Engineer: A tyrosine on a loop marks this site on adenine phosphoribosyltransferase from Roseiflexus castenholzii. The binder is a nanobody, and both chains are numbered sequentially, with no antibody scheme.

Target: MTINLTDLIRNVPDFPVPGIQFKDITPLLQHGAAFKQVIDTLAARYEGRSLDAVVGVESRGFIFSAPLAYRLGIGLVPIRKPGKLPWETFAVEYDLEYGSNKLEMHRDALDPGARVVVIDDVLATGGTVAAACQLVETAGAVVEEVACLIELTLLKGRERLANYSFFSMLQY

Starting binder: QVQLQESGGGLVQPGGSLRLSCAASGDIYDFDYMGWYRQSPGKQRELVATIDWDGVIYHVYSVKGRFTISRENAKNAWYLQMNSLKPEDTGVYYCHAVDDDFEESWGQGTQVTVSS

Folding the sequences together gives this model.
Amino acid sequence: MTINLTDLIRNVPDFPVPGIQFKDITPLLQHGAAFKQVIDTLAARYEGRSLDAVVGVESRGFIFSAPLAYRLGIGLVPIRKPGKLPWETFAVEYDLEYGSNKLEMHRDALDPGARVVVIDDVLATGGTVAAACQLVETAGAVVEEVACLIELTLLKGRERLANYSFFSMLQY
Amino acid sequence: QVQLQESGGGLVQPGGSLRLSCAASGDIYDFDYMGWYRQSPGKQRELVATIDWDGVIYHVYSVKGRFTISRENAKNAWYLQMNSLKPEDTGVYYCHAVDDDFEESWGQGTQVTVSS
Repeated sequence: MTINLTDLIRNVPDFPVPGIQFKDITPLLQHGAAFKQVIDTLAARYEGRSLDAVVGVESRGFIFSAPLAYRLGIGLVPIRKPGKLPWETFAVEYDLEYGSNKLEMHRDALDPGARVVVIDDVLATGGTVAAACQLVETAGAVVEEVACLIELTLLKGRERLANYSFFSMLQY
Repeated sequence: QVQLQESGGGLVQPGGSLRLSCAASGDIYDFDYMGWYRQSPGKQRELVATIDWDGVIYHVYSVKGRFTISRENAKNAWYLQMNSLKPEDTGVYYCHAVDDDFEESWGQGTQVTVSS
């Protein structure tokens, strides 16, 4: 039996600032069967692919990447905003339409040739996830696929991931 | 405690341009939302523009097409480019940030005056 996940994602207008349509996933997280369904779907997709690690993007992305890594029996590699990781990092600086941003991953997190899945909670413009993929490749590892819970299709982030296999569970 | 410092305000003629800058003190790199508010004389403070971590921009309708917000996260800085300024844009402009715990920080404000 499949639970309708969209019923468990609350749209909170003007949070945290005016004009934002915040996708609140806490009703989904609180619903044990729904949360299990999300993880089981991802695990079923990735079992048998010989993955070496799950790469998780902070911070809400960790909520999904950590249980997936546990379920697959492989390690979790965090990607974080600058200054959050406590050891030597690779960093990537990437362009936004109106500015720039930066992400980091530990230099010792992945061996060359490692095969990974990159997990985030929401795909918006795709810049964050594309930068996460660059960090993986800087380490000499291979991105098997990128996956997210929510794709905000009007922002066309999938186009920025055109060189990668991409999966989204929900499209808005 | 993070301190936000505005710069770039001043007096400008109608149709002119100004660029506001905001810099955050300290080594905190966790602002998910960065923005600008303004307060015109006799009115409440209102949002002008916000930019999120992914670079998605939210402008109030009255400035759309004239003002552009951008962010430079490596410097803890964000900017408001104001073009085609009108007298009704006159006010005190405040920079604003929201971190990943939804805690807000505000600047002290910089005056923008659009007058002949």

Analyst: That tyrosine is target Y98, which lies against binder I57. Binder Y33 and F102 meet the target loop from F15 to F22, while binder D32 and D100 pair with target K81 and K84. Every structure and outcome here is a computed estimate, not a measurement.

Engineer: Is the Y58→H + D100→E candidate worth synthesizing for tighter binding?

Analyst: Likely yes: it is predicted to bind better and becomes the running best. In CDR2, H58 keeps the contact with target I20 but gives up target G19. In CDR3, E100 retains the salt bridge to target K84 and remains near the like charge of target E58. The longer acid may reach the lysine more comfortably, but either replacement could account for the gain.

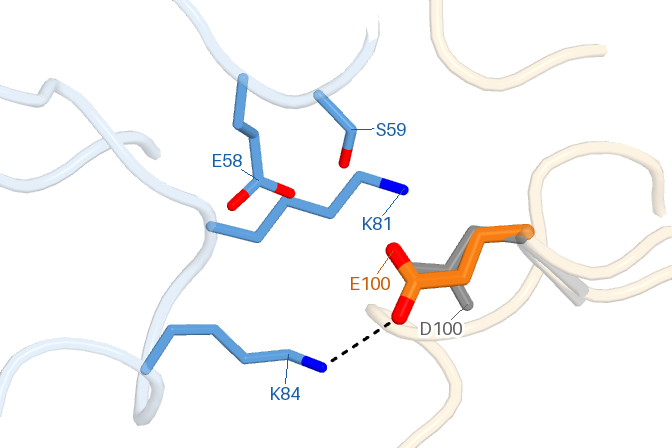
Binder D100→E, with the old side chain in gray, the new in orange, and target E58, S59, K81 and K84 in blue. Only one of the repeated predictions is pictured each time, with dashes for its possible hydrogen bonds; the text goes by what most predictions agree on, which may be fewer bonds.

Engineer: Is D54→N + H96→R tolerated without loss of affinity?

Analyst: No, predicted affinity falls sharply, so neither is kept. N54 in CDR2 preserves the hydrogen bonds to target T125 and T128. H96 in CDR3 only grazes target V17, and R96 grazes target P16 through P18. Both replacements make the binder more positive, but the contacts don't explain the drop.

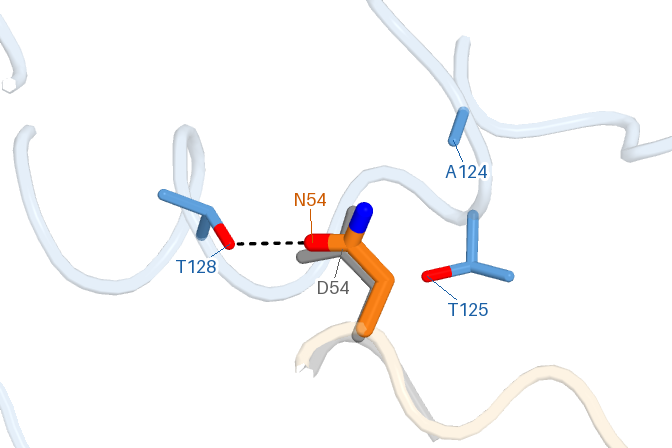
Binder D54→N beside target A124, T125 and T128.

Engineer: Does E104→H strengthen the binder's hold on the target?

Analyst: Yes, modelled binding strengthens, and H104 joins the running best. This CDR3 position goes from no lasting contact to brushing target P16. So light a touch explains little, though removing a charge near a nonpolar loop may help.

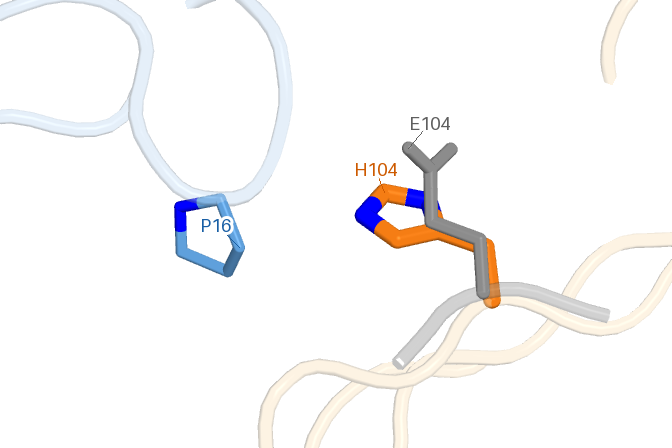
Binder E104→H beside target P16.

Engineer: Would Y29→R be worth making?

Analyst: No, it is expected to bind worse, so Y29 stays. The CDR1 tyrosine rests against target P82, N101 and K102, whereas arginine keeps only the proline. It probably loses the ring's broad packing surface, and a positive charge may be unwelcome among the target's lysines.

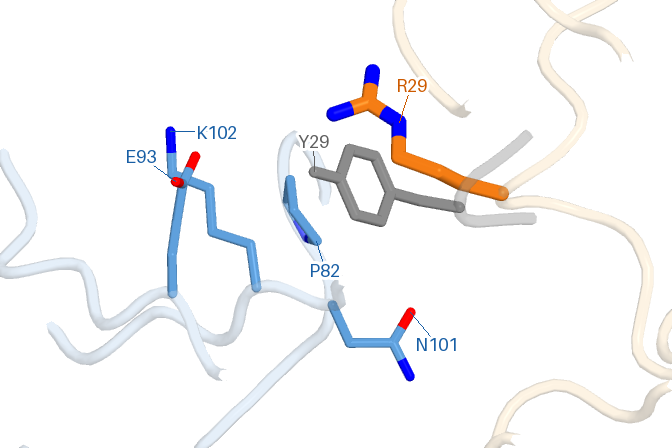
Binder Y29→R with target P82, E93, N101 and K102.

Engineer: Can the binder take Y33→G without losing affinity?

Analyst: No, computed affinity drops, and the candidate is discarded. Y33 in CDR1 covers target P16, V17 and I20, while glycine scarcely reaches the valine. Binder T50 and D52 pick up contacts with that loop, but H58 and F102 each lose one. The nonpolar patch seems to need a side chain covering it.

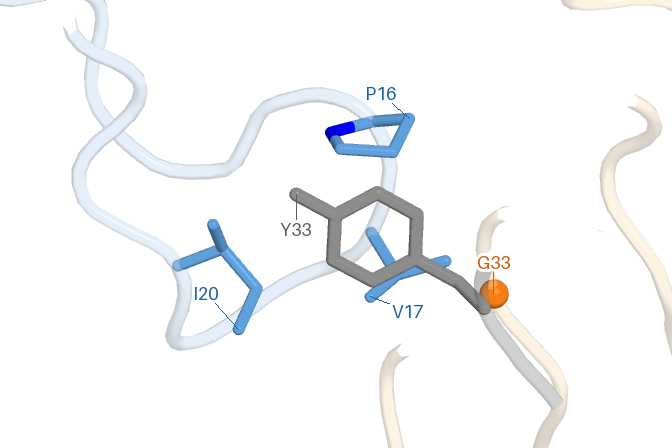
Binder Y33→G with target P16, V17 and I20.

Engineer: Does D54→G tighten the grip?

Analyst: No, predicted binding weakens, so D54 remains. The aspartate sits against target T125 and hydrogen-bonds to it and to target T128. Glycine makes only glancing contacts, and binder Y29 loses target N101. The missing bonds and a floppier CDR2 are plausible causes.

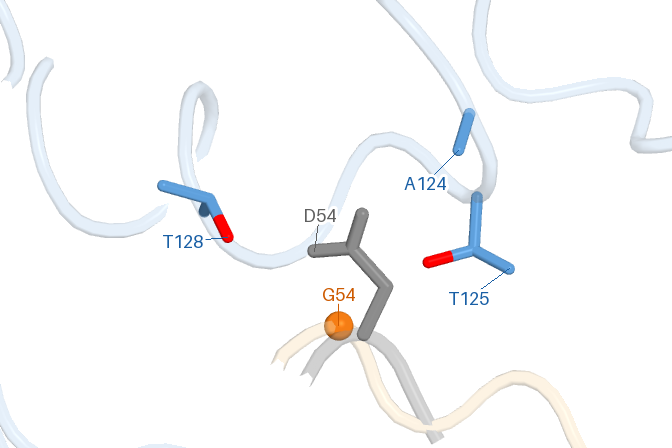
Binder D54→G near target A124, T125 and T128.

Engineer: Is M34→L + I57→V worth synthesizing?

Analyst: Probably not; predicted binding looks unchanged, and the running best stands. Position 34 in CDR1 has no stable target contact with either side chain. In CDR2, the smaller valine still lies against target Y98, which binder I51 now meets too, so the packing there appears to be preserved.

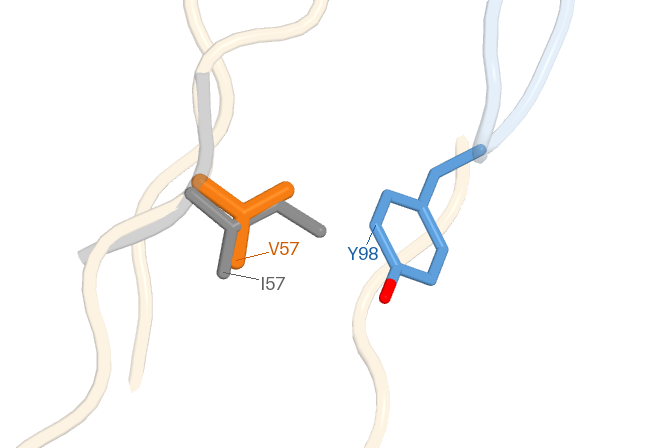
Binder I57→V beside target Y98.

Engineer: Is D30→P + Y33→L tolerated?

Analyst: No, modelled affinity is lost, and both are dropped. In CDR1, P30 trades a salt bridge with target K84 for contact with target K81. L33 holds target V17 but misses P16 and I20, and binder Y29 comes away from its partners. Leucine may cover too little and proline may reshape the loop, but their effects can't be separated.

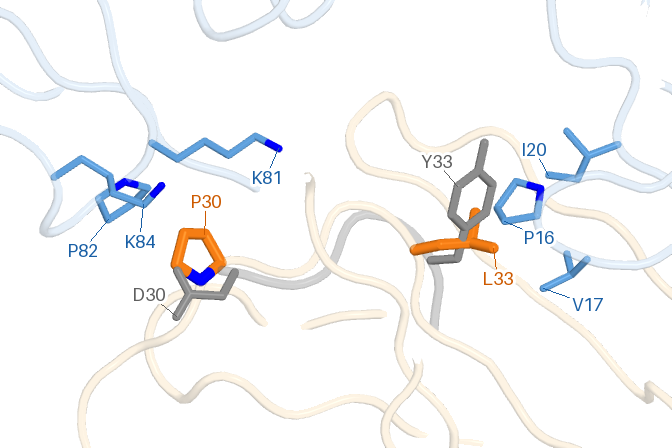
Binder D30→P + Y33→L with target P16, V17, I20, K81, P82 and K84.

Engineer: Does D30→S + Y33→F strengthen binding?

Analyst: No, computed binding stays roughly where it was, so neither is adopted. F33 covers target P16, V17 and I20 as tyrosine does, while S30 gives up the bridge to target K84. Unless the effects cancel, this suggests that both the tyrosine hydroxyl and that bridge are dispensable.

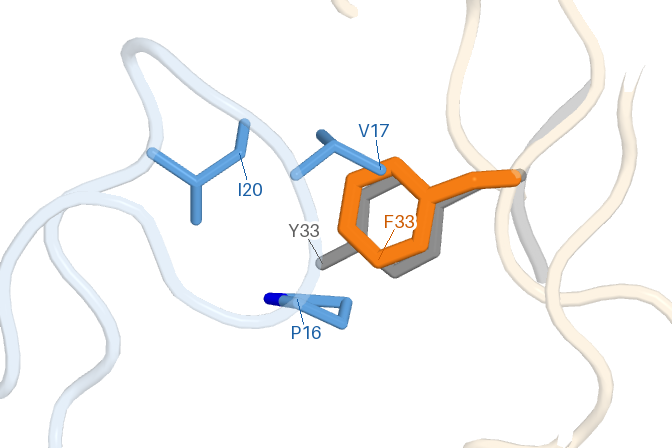
Binder Y33→F with target P16, V17 and I20.

Engineer: Does Y33→R + D54→P merit synthesis?

Analyst: No, it is predicted to bind far worse and is set aside. The binder can't be placed reliably, so its new contacts are unknown. Arginine would bring charge to the nonpolar patch under Y33, and proline could disrupt the bonds D54 makes to target T125 and T128, but both ideas are conjecture.

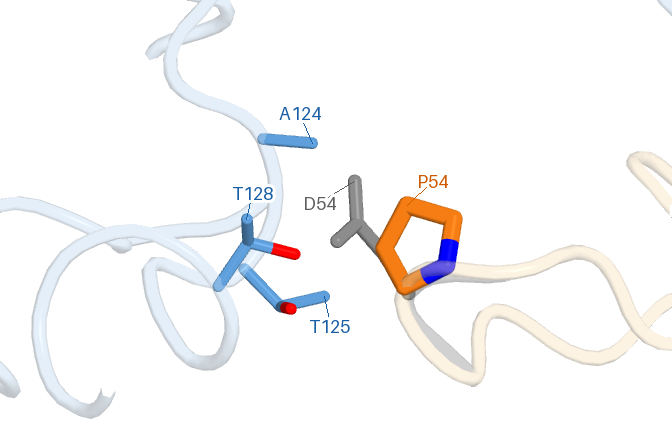
Binder D54→P laid onto the earlier design's pose, with target A124, T125 and T128.

Engineer: Does affinity survive F31→L?

Analyst: Yes, predicted affinity is about the same, though the running best keeps F31. Neither side chain at this CDR1 position steadily engages the target, which fits the outcome. Binder Y29 loses target N101 at no evident cost.

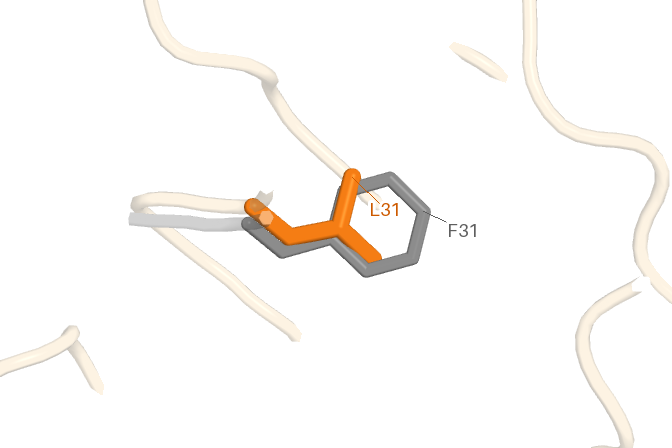
Binder F31→L, with no target residue close enough to draw.

Engineer: Does Y33→Q + E100→Q give a firmer hold?

Analyst: No, modelled binding gets much weaker, and neither carries forward. Q33 keeps only target V17, and binder H58 loses target I20. Q100 removes the like charge near target E58 but also the salt bridge to target K84. Lost ring packing and lost charge pairing may both contribute.

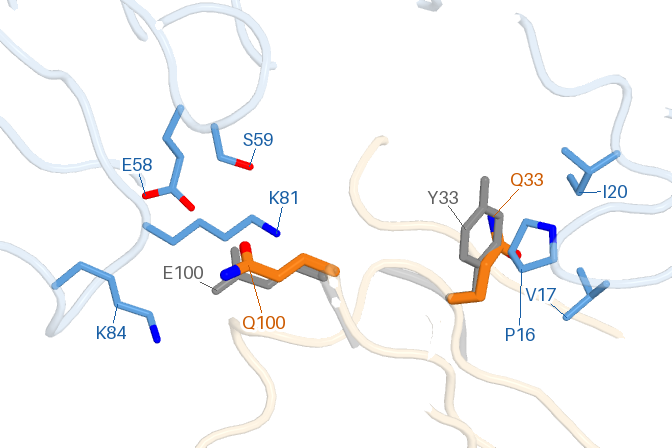
Binder Y33→Q + E100→Q with target P16, V17, I20, E58, S59, K81 and K84.

Engineer: Is Y33→F + I51→N worth making for tighter binding?

Analyst: Likely yes: predicted binding improves, making this the running best. In CDR2, I51 only skims target Y98, whereas N51 rests against it and forms a hydrogen bond. F33 keeps the tyrosine's contacts, and binder W53 shifts from target K81 and N101 to target P16, I20 and F22. Since Y33→F looks neutral alongside D30→S, N51 is a plausible contributor, but no candidate isolates it.

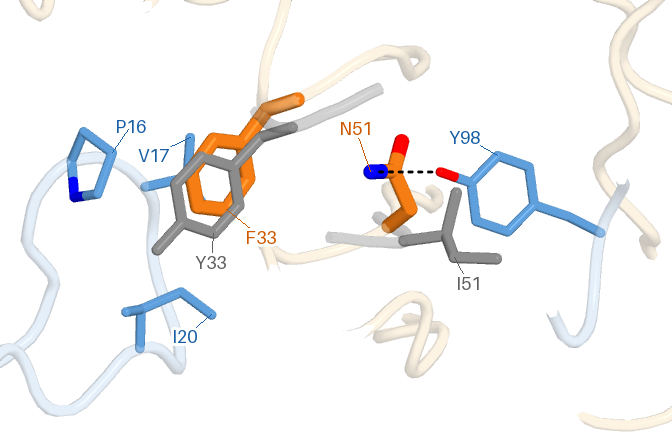
Binder Y33→F + I51→N with target P16, V17, I20 and Y98.

Engineer: Is F33→E tolerated?

Analyst: No, the predicted loss of affinity is large, so F33 stays. Glutamate touches only target V17. Binder W53 leaves target P16 and I20 for its earlier partners, and binder N51 loses its packing against target Y98. A carboxylate is probably costly to bury on this nonpolar patch, and the ring may also support its neighbours.

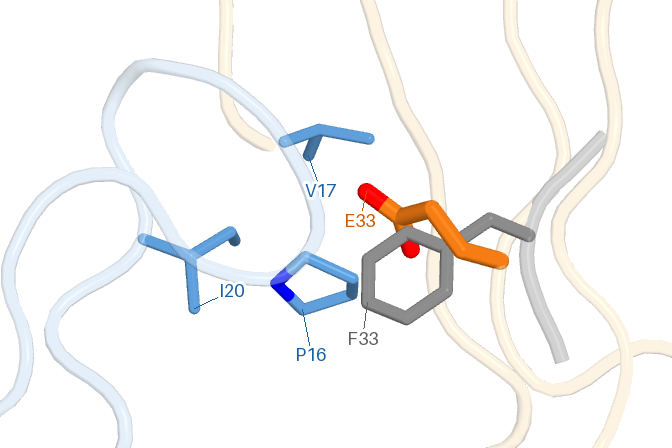
Binder F33→E with target P16, V17 and I20.

Engineer: Does D32→Q + W53→Y strengthen the interaction?

Analyst: No, computed binding is far weaker, and both are rejected. Q32 in CDR1 loses the salt bridge to target K81. Y53 in CDR2 sits at target K81 and N101 instead of the nonpolar loop, and target Y98 loses packing from binder N51 and R71. The missing charge, the smaller ring or both could be responsible.

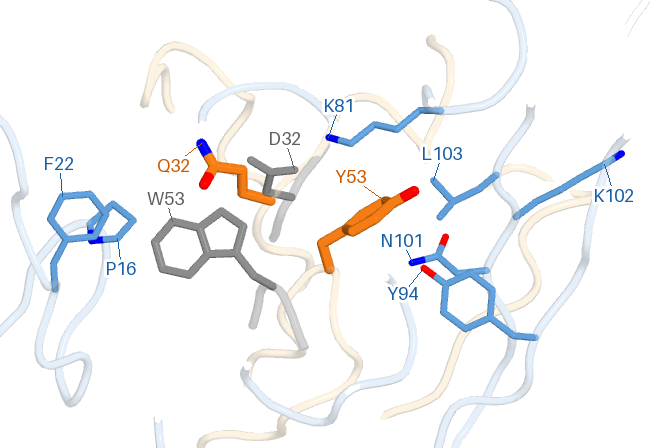
Binder D32→Q + W53→Y with target P16, F22, K81, Y94, N101, K102 and L103.

Engineer: Would H58→Y + H104→E be worth synthesizing?

Analyst: No, it is expected to bind worse, so both histidines stay. Y58 still meets target I20, E104 loses the light touch on target P16, and binder W53 again leaves target P16 and I20. The result agrees with the earlier gain from E104→H alone, leaving the role of position 58 unresolved.

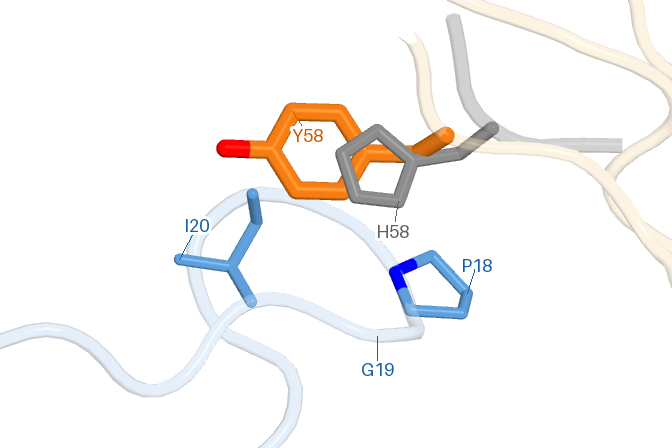
Binder H58→Y near target P18, G19 and I20.

Engineer: Which design comes out best overall?

Analyst: The one carrying Y33→F + I51→N + Y58→H + D100→E + E104→H. It is predicted to bind far better than the start, with a confidently modelled interface.

Final binder: QVQLQESGGGLVQPGGSLRLSCAASGDIYDFDFMGWYRQSPGKQRELVATNDWDGVIHHVYSVKGRFTISRENAKNAWYLQMNSLKPEDTGVYYCHAVDEDFEHSWGQGTQVTVSS

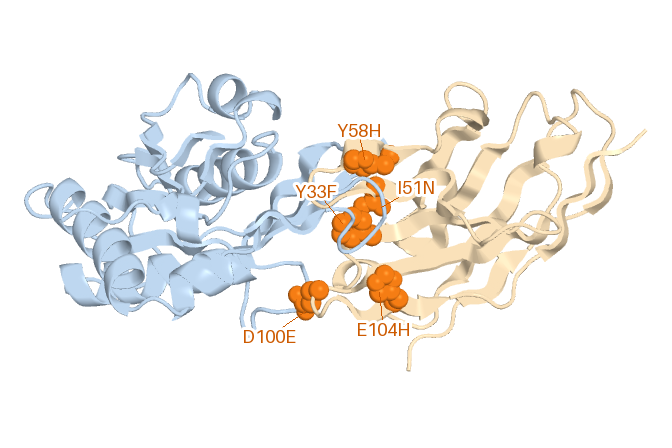
The final complex, with the target in pale blue, the binder in pale orange, and side chains that differ from the start as orange spheres.

Engineer: What does this target want from a binder?

Analyst: The predictions favor aromatic cover for the target loop from F15 to F22, supplied by binder F33, W53 and F102. Position 33 has the clearest evidence: phenylalanine or tyrosine serves, and every candidate without a ring there fares worse.

They also favor acids at binder 32 and 100, facing target K81 and K84, although that evidence comes from paired replacements. Around target Y98, the preferred design offers a hydrogen bond from N51, aliphatic packing from I57 and backbone pairing from framework R71. Single replacements support tyrosine over arginine at binder 29, aspartate over glycine at 54, and histidine over glutamate at 104.

On these predictions, avoid small or charged side chains at 33, and be wary of replacing W53, neutralizing the acids at 32, 54 and 100, or adding positive charge beside the target's lysines.